A binder at this site had to cover aromatic and aliphatic side chains while accommodating the acidic and basic groups among them, which are costly to strip of water without a polar partner. The target was a ubiquinone biosynthesis O-methyltransferase from Actinomycetes, and the binder was an 80-residue minibinder.

Target sequence: MKPGTVLDVGAGEGADAIWLAQQGWQVSAVDISQIAIDRAETAAHKASVKVQWIVADAREVSGEYDLVSAFYPVIQKNSDLFRHLCSLVKPGGTLLFVHHMPDPDKPRGHGPDFSKVMSAREALENLSPKWTIEKYEVIERGANSKHPYDELVRARKLA

Starting binder: PESILDRIDEGQSEKNEGRNPIKTHFNYYYEYGYNSNHPEVKKAKKRLAEFLRSKGYSEEEIKKVSMAVERLAIVTYLLD

Here is the predicted structure of the unmutated complex.
């Protein structure tokens, strides 16, 4: 994929955003945590890359991007956040969505209530016919992981 | 503490690429189908943990680095 503009959703301490910038992407990175973004900005300076850091709820981000990337996002099933992220993808642009695969045979432990959080499969099912699925993978996590499998989705928005 | 991206880049400049535990973990995870249960991936992850522990990293920090390396391998695949 040729580098263009990218929105990194849930940037945390910036590892993905910095790597994308090193690959030639024009990176905007959003996270709600000011502390995480402060650390990310320090790391980006040390790496001699430029990233537009945004401390906000992702629902507040506007514009259009060639790529929107969301790894392990906490998106409530009843919110409009997923549709908003899709609206930020340019015509002909790409959405990456990666999340833990739900396990119906194992009840929720002490972590977030994943029954109320949108999975990658649910994101894929909520895409309109204007989207083409370019990649879908189920990958195996480590044997001691609470989430033994992850789902990886790459979708392209029609031009 | 240096970013994980700096450590990956530094490892590329070393002639002893088999002794760069970050790069080894990345490459084996990428090459062996993103499967953390693969014997070579397990070995590489253990080497990375031992390296970071020798540098004074906590077990929590070691987990974060290992997860970040694997996440970057996934990003690389998805963008390919």
């Amino acid at each position: 994929m040729k580098p263009g503009t990218v929105l990194d959703v849930g940037a945390g301490e910036g590892a993905d955003a910095i790597w994308l910038a090193q690959q030639g992407w024009q990176v905007s990175a959003v996270d709600i945590s000011q502390i995480a973004i402060d650390r990310a900005e320090t790391a980006a300076h040390k790496a001699s890359v430029k990233v537009q850091w945004i401390v906000a709820d992702a629902r507040e981000v506007s514009g259009e991007y060639d790529l929107v990337s969301a790894f392990y996002p906490v998106i409530q099933k009843n919110s409009d956040l997923f549709r908003h992220l899709c609206s930020l993808v340019k015509p002909g642009g790409t959405l990456l969505f990666v999340h833990h695969m739900p396990d119906p045979d194992k009840p929720r432990g002490h972590g977030p209530d994943f029954s109320k959080v949108m999975s990658a499969r649910e994101a894929l099912e909520n895409l309109s016919p204007k989207w083409t699925i370019e990649k879908y993978e189920v990958i195996e996590r480590g044997a001691n992981s609470k989430h033994p499998y992850d789902e990886l989705v790459r979708a392209r928005k029609l031009a | 503490p240096e970013s994980i991206l700096d450590r990956i880049d530094e490892g590329q400049s070393e002639k002893n690429e088999g002794r760069n535990p970050i790069k080894t973990h990345f490459n084996y995870y990428y090459e062996y189908g993103y499967n953390s249960n693969h014997p070579e991936v397990k070995k590489a992850k253990k080497r990375l943990a031992e390296f970071l522990r020798s540098k004074g990293y906590s077990e929590e920090e070691i987990k974060k680095v290992s997860m970040a390396v694997e996440r970057l391998a996934i990003v690389t695949y998805l963008l390919d």

Every structure and binding outcome here was computed rather than measured. Each variant was built on and compared with the reference, the best design up to that point. Mutated residues belong to the binder, and the partners they contact belong to the target.

## Variant 1: Asp9Ser + Tyr77Trp

Asp9, in helix 1, had no lasting contact, while Tyr77, in helix 4, lay against Lys135 and hydrogen-bonded to Glu137. The variant was predicted to associate about as readily as the reference and was not kept. Trp77 lost the Glu137 hydrogen bond but reached Leu152, possibly an even trade.

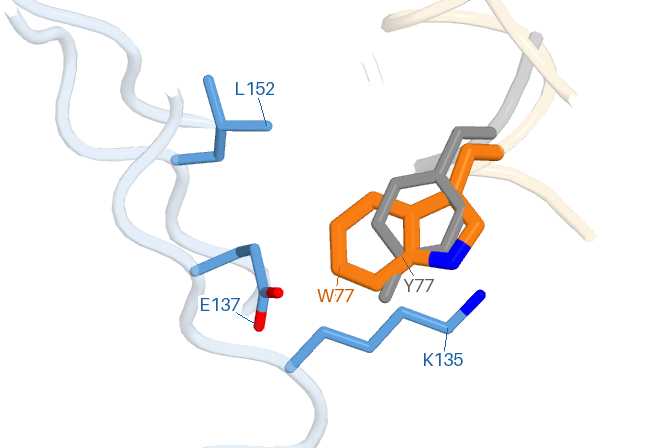
Tyr77Trp beside Lys135, Glu137 and Leu152, with the old side chain gray, the new one orange and target residues blue. Dashes in these pictures mark polar contacts in a single prediction; only those that persist from model to model count as bonds in the text.

## Variant 2: Arg71Tyr + Leu78Phe

In helix 4, Arg71 formed a salt bridge with Asp16, and Leu78 rested on Phe71, Leu96 and Leu152. With both replaced, the design ended up a far weaker binder in the prediction. No reliable pose emerged. Loss of the ion pair or crowding at position 78 could have been responsible.

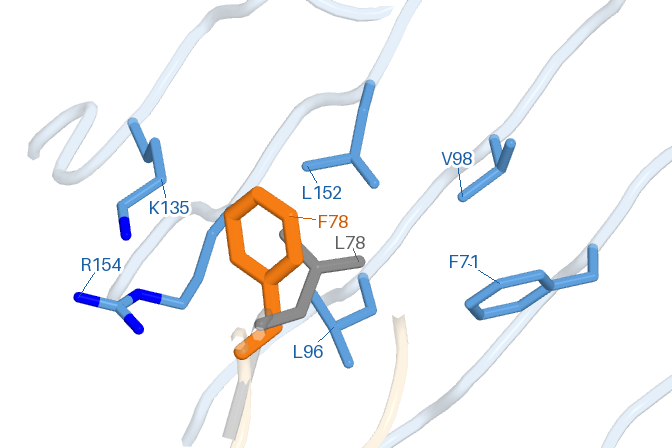
Leu78Phe near target Phe71, Leu96, Val98 and Leu152.

## Variant 3: Tyr77Glu + Leu78Tyr

These mutations replaced the tyrosine bonded to Glu137 and the leucine touching Leu96 and Leu152. Together they greatly weakened predicted binding, and the binder could not be placed with confidence. Glu77 may have been repelled by Glu137, and Tyr78 may have been too large for its nonpolar surroundings.

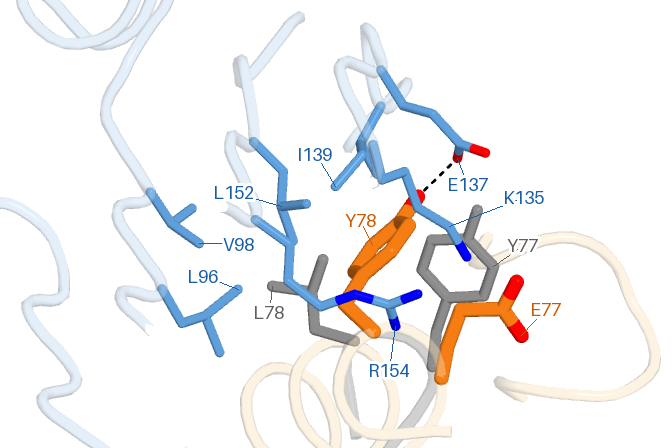
Tyr77Glu + Leu78Tyr with target Leu96, Lys135, Glu137 and Leu152.

## Variant 4: Leu5Val + Val75Lys

Leu5 in helix 1 and Val75 in helix 4 both touched Trp19, and Val75 also met Phe71. This variant was predicted to associate far more readily and became the reference. Lys75 lay along Trp19, Leu20 and Phe71, forming a salt bridge with Asp16 and a hydrogen bond to Ser69, whereas Val5 only grazed Ala15. Lysine plausibly suited the site by covering nonpolar surface while delivering a charge to polar partners, although its effect was not isolated.

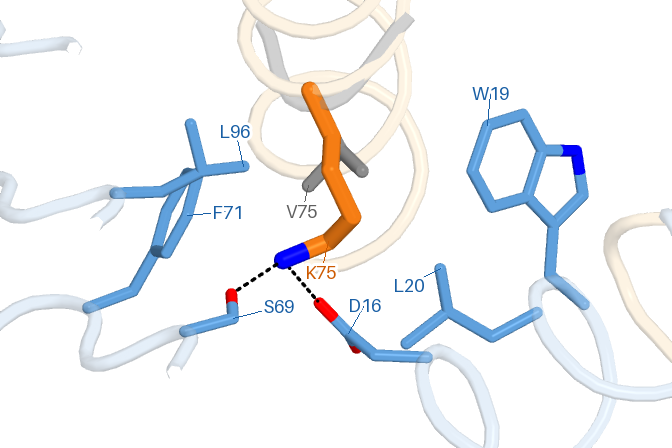
Val75Lys among target Asp16, Trp19, Leu20, Ser69 and Phe71.

## Variant 5: Ser3Asn + Tyr77Asp

Ser3, in a loop, brushed Ile18 and Gln22, while Tyr77 engaged Lys135 and Glu137. The substitutions left the design a weaker predicted binder. Asn3 made only slight contact with Ala43. Asp77 gave up the tyrosine's contacts and set a negative charge near Glu137, a likely source of repulsion.

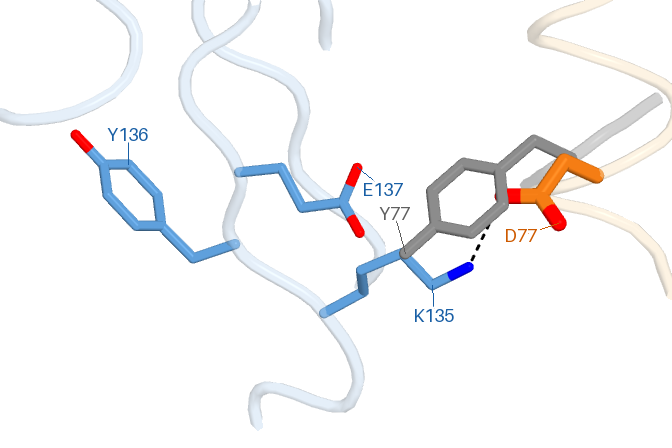
Tyr77Asp beside target Lys135, Tyr136 and Glu137.

## Variant 6: His25Ser + Lys64Glu + Lys75Met

His25, in helix 2, had no regular partner, while Lys64 and Lys75, in helix 4, paired with Glu13 and Asp16, respectively. The three mutations weakened modelled binding. Met75 preserved the packing but lost the salt bridge and the Ser69 hydrogen bond, and Glu64 disengaged. Charge pairing therefore seemed to matter, though the two lysines' contributions could not be separated.

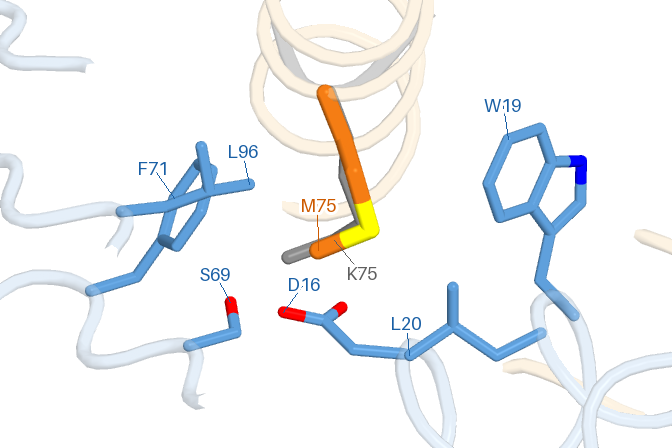
Lys75Met among target Asp16, Trp19, Ser69 and Phe71.

## Variant 7: Arg71Ser + Ile74Met + Lys75Glu

Arg71 and Lys75 both paired with Asp16, and Ile74, on the same helix, contacted Phe71 and Leu152. The variant was expected to associate far less readily than the reference. Its pose was uncertain, but removing both positive partners of target Asp16 and introducing an acid probably made the electrostatics unfavorable.

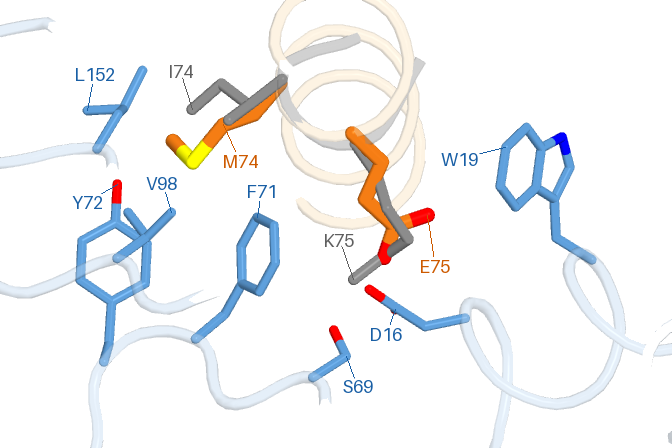
Ile74Met + Lys75Glu superimposed on the reference pose, near target Asp16, Trp19, Phe71 and Leu152.

## Variant 8: Lys75Trp + Thr76Leu

Lys75 made polar bonds to Asp16 and Ser69, and its neighbor Thr76 skimmed Trp19. With these replaced, the design came out a weaker binder in the computation. Trp75 packed broadly, reached Leu96 and hydrogen-bonded to Asp16, while Leu76 settled against Trp19. The added packing apparently did not compensate for the salt bridges lost at binder positions 75 and 64.

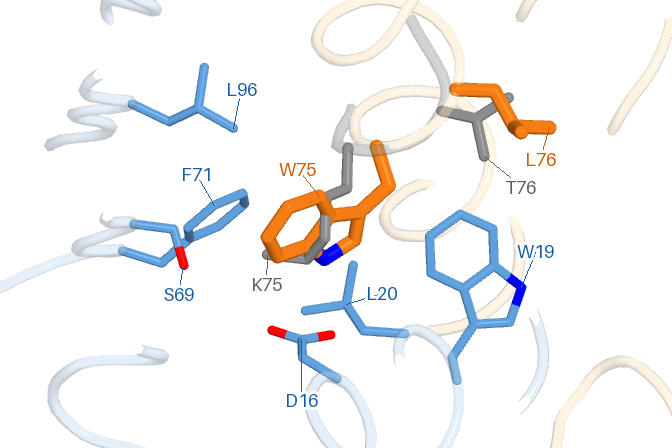
Lys75Trp + Thr76Leu with target Asp16, Trp19, Phe71 and Leu96.

## Variant 9: Leu72Val + Ile74Phe

In helix 4, Leu72 lay against Asp16 and Trp19, and Ile74 against Phe71 and Leu152. The pair of mutations sharply weakened predicted binding. Val72 lost Asp16, Phe74 extended to Ile139 and Arg141, and the binder shifted, losing the salt bridge from its Lys64 to Glu13. The bulkier ring may have displaced the helix, although the shorter valine could also have contributed.

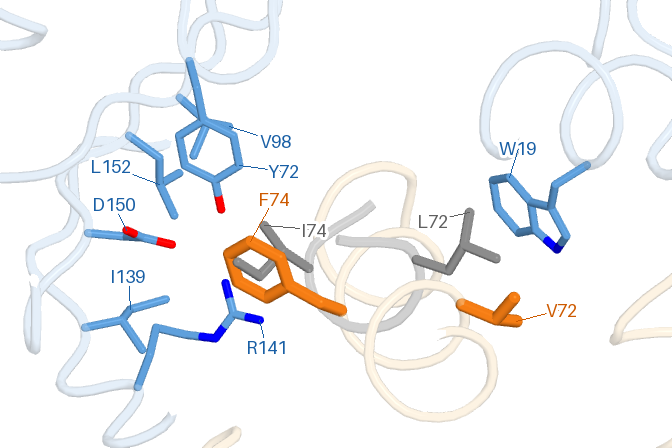
Leu72Val + Ile74Phe near target Trp19, Ile139, Arg141 and Leu152.

## Variant 10: Val5Ala + Gly33Ser

Val5 lightly touched Ala15, as the loop residue Gly33 did Ile139. The variant was computed to associate about as readily as the reference, which was retained. Ala5 grazed Gln22 and Ser33 grazed Ile139, so one set of marginal contacts had presumably replaced another.

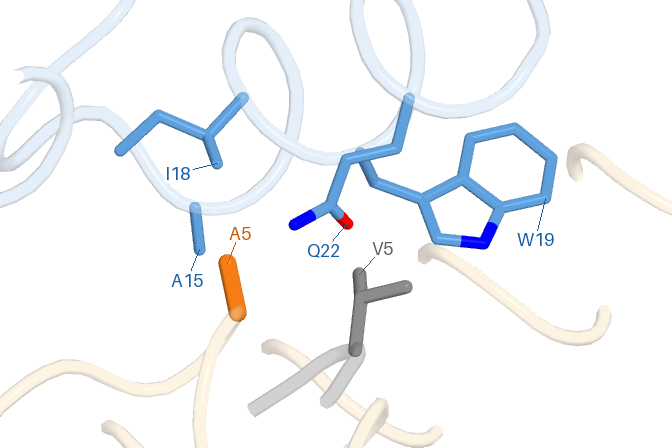
Val5Ala near target Ala15, Ile18, Trp19 and Gln22.

## Variant 11: Tyr34Lys + Leu72Met

Tyr34, in a loop, covered Ile139 and Leu152, while Leu72 met Asp16 and Trp19. The substitutions yielded a stronger predicted binder, which became the reference. Lys34 kept the tyrosine's packing partners and added a salt bridge with Glu137, and Met72 rested on Ala15 and Trp19. The new ion pair was a plausible source of the gain, but neither mutation was tested alone.

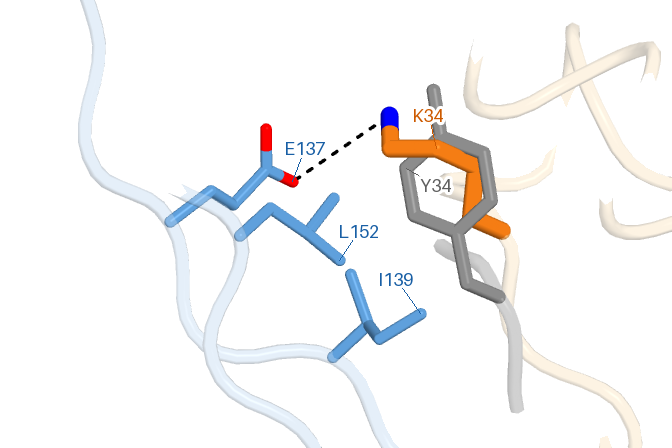
Tyr34Lys beside target Glu137, Ile139 and Leu152.

## Variant 12: Ala68Gly + Leu78Tyr

Ala68, in helix 4, just reached Ala15, and Leu78 contacted Leu96, Lys135 and Leu152. These mutations severely weakened modelled binding and left no dependable pose. Glycine may have destabilized the helix, and an aromatic ring at position 78 may again have fitted poorly.

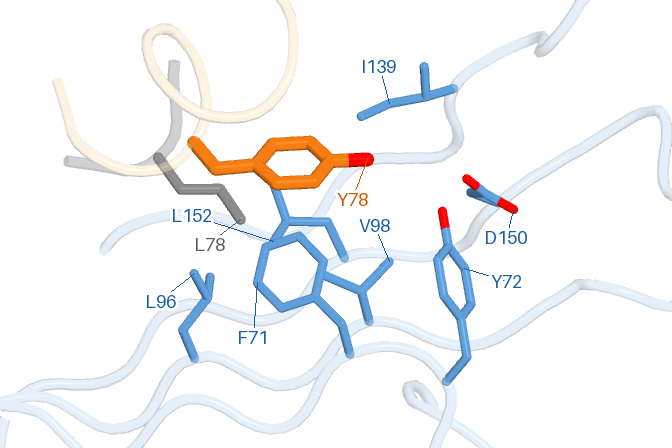
Leu78Tyr among target Phe71, Leu96, Val98 and Leu152.

## Variant 13: Val5Leu + Lys34Gly

In this reference, Val5 touched Ile18 and Ala43, and Lys34 paired with Glu137 while covering Ile139 and Leu152. The variant was predicted to associate far less readily. Leu5 still met Ile18, but Gly34 retained only a faint contact with Ile139. Losing both the lysine's charge and its packing was the likeliest explanation.

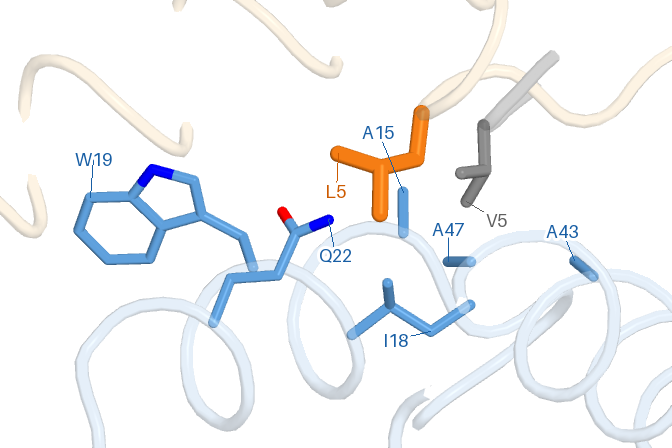
Val5Leu near target Ala15, Ile18, Trp19 and Ala43.

## Variant 14: Leu78Phe + Leu79Arg

Both leucines, at the end of helix 4, touched Leu96, and Leu79 also met Trp25 and Leu67. Exchanging them produced a far weaker predicted binder, with no trustworthy pose. Arg79 would probably have brought a charge into nonpolar surroundings near target Arg154, and Phe78 may have added crowding.

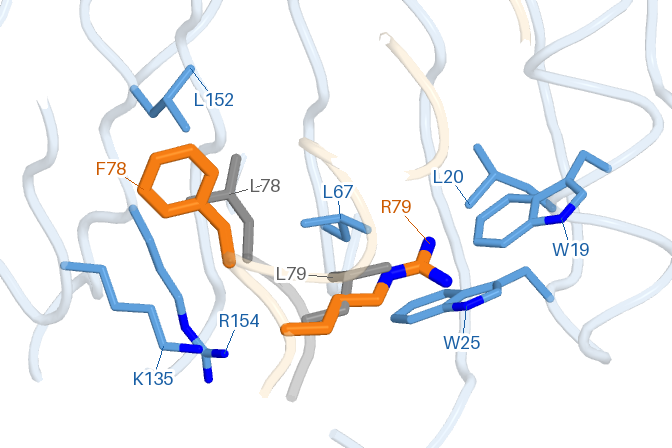
Leu78Phe + Leu79Arg overlaid on the reference pose, near target Trp25, Leu67, Leu152 and Arg154.

## Variant 15: Gln12Met + Ala68Ile + Met72Leu

Gln12, in helix 1, lacked a consistent partner, Ala68 brushed Ala15, and Met72 lay on Ala15 and Trp19. Together the mutations strengthened predicted binding, and all three were carried forward. Ile68 sat against Ala15, Met12 grazed Trp19, and the restored Leu72 contacted Asp16 and Trp19. Binder Asp9 also gained a hydrogen bond to Gln22. Fuller coverage of this target helix may have explained the improvement.

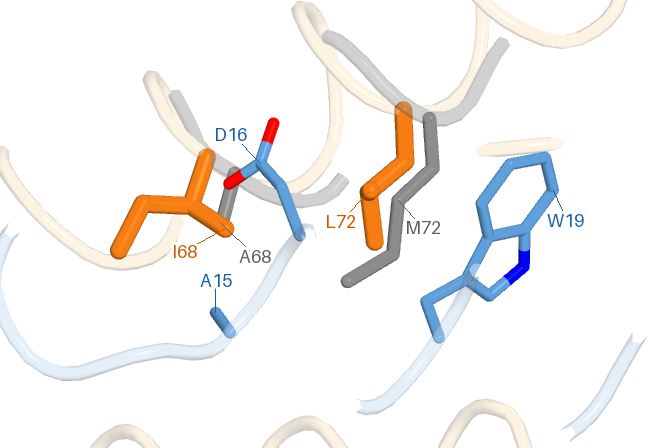
Ala68Ile + Met72Leu beside target Ala15, Asp16 and Trp19.

## Variant 16: Arg71Ile + Leu79Arg

Arg71 paired with Asp16, and Leu79 nestled among Met1, Trp19, Leu67 and Leu96. The variant was expected to associate far less readily than the reference, and its position on the target was unresolved. Both mutations seemed mismatched, one removing a paired charge and the other adding a charge to a hydrophobic patch.

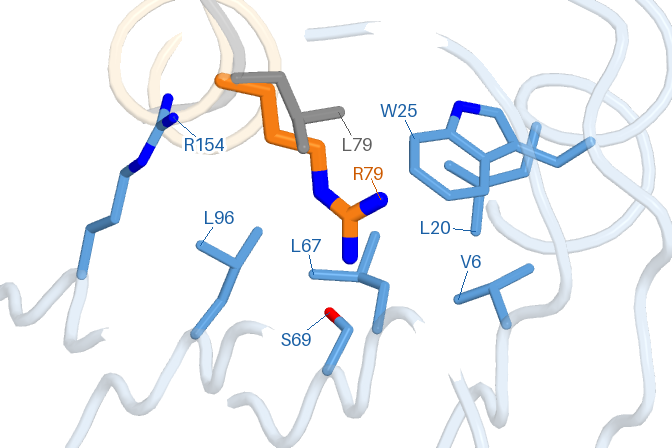
Leu79Arg placed on the reference pose, near target Leu20, Leu67, Leu96 and Arg154.

## Variant 17: Val5Met + Ser36Thr

Val5 now contacted Glu13, Ala15 and Ala43, while the loop residue Ser36 skimmed Gly142. The two mutations weakened computed binding. Met5 lay against Gly14 and Ala15, Thr36 hydrogen-bonded to the Arg141 backbone, and binder Lys75 regained its bond to Ser69. These contacts did not clearly explain the decline.

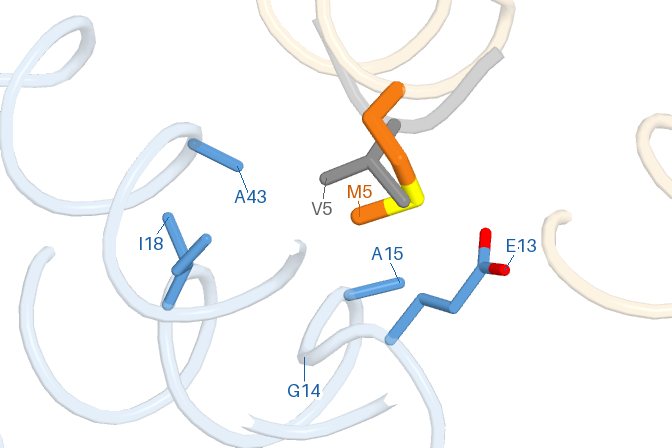
Val5Met near target Glu13, Gly14, Ala15 and Ala43.

## The best design and the target's preferences

Variant 15 was the best design overall and was predicted to bind far better than the start, from which it differed by Leu5Val + Gln12Met + Tyr34Lys + Ala68Ile + Val75Lys. Its interface was modelled with confidence.

Final binder: PESIVDRIDEGMSEKNEGRNPIKTHFNYYYEYGKNSNHPEVKKAKKRLAEFLRSKGYSEEEIKKVSMIVERLAIKTYLLD

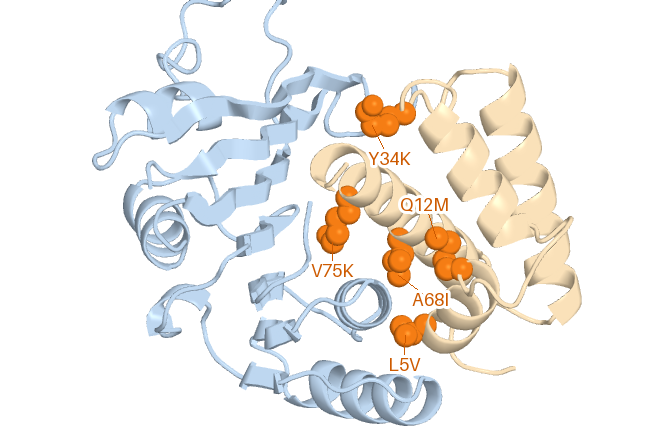
The final complex, with the target pale blue, the binder pale orange and side chains that differ from the start as orange spheres.

Because mutations were always combined, preferences at single positions remained inferences. The predictions favored an interface carried by binder helix 4 and supported by loop position 34, with long, positively charged side chains where target acids adjoined nonpolar surface. Arg71 and Lys75 paired with Asp16 while lying against Phe71, and Lys34 paired with Glu137 while covering Ile139 and Leu152.

Around these charges, the predictions favored aliphatic binder residues: Ile68 on Ala15, leucine or methionine at 72 on Trp19, Ile74 on Phe71 and Leu152, and Leu78 and Leu79 on Leu96. Binder position 77 accepted tyrosine or tryptophan, and position 5 a small residue such as valine or alanine. The backbone of the binder's C-terminus added hydrogen bonds to target Met1, Lys135 and Arg154.

Predicted binding was poorer in variants that removed the positive charge at binder position 34, 71 or 75, placed an acid at 77, put an aromatic ring at 74 or 78, or introduced arginine at 79.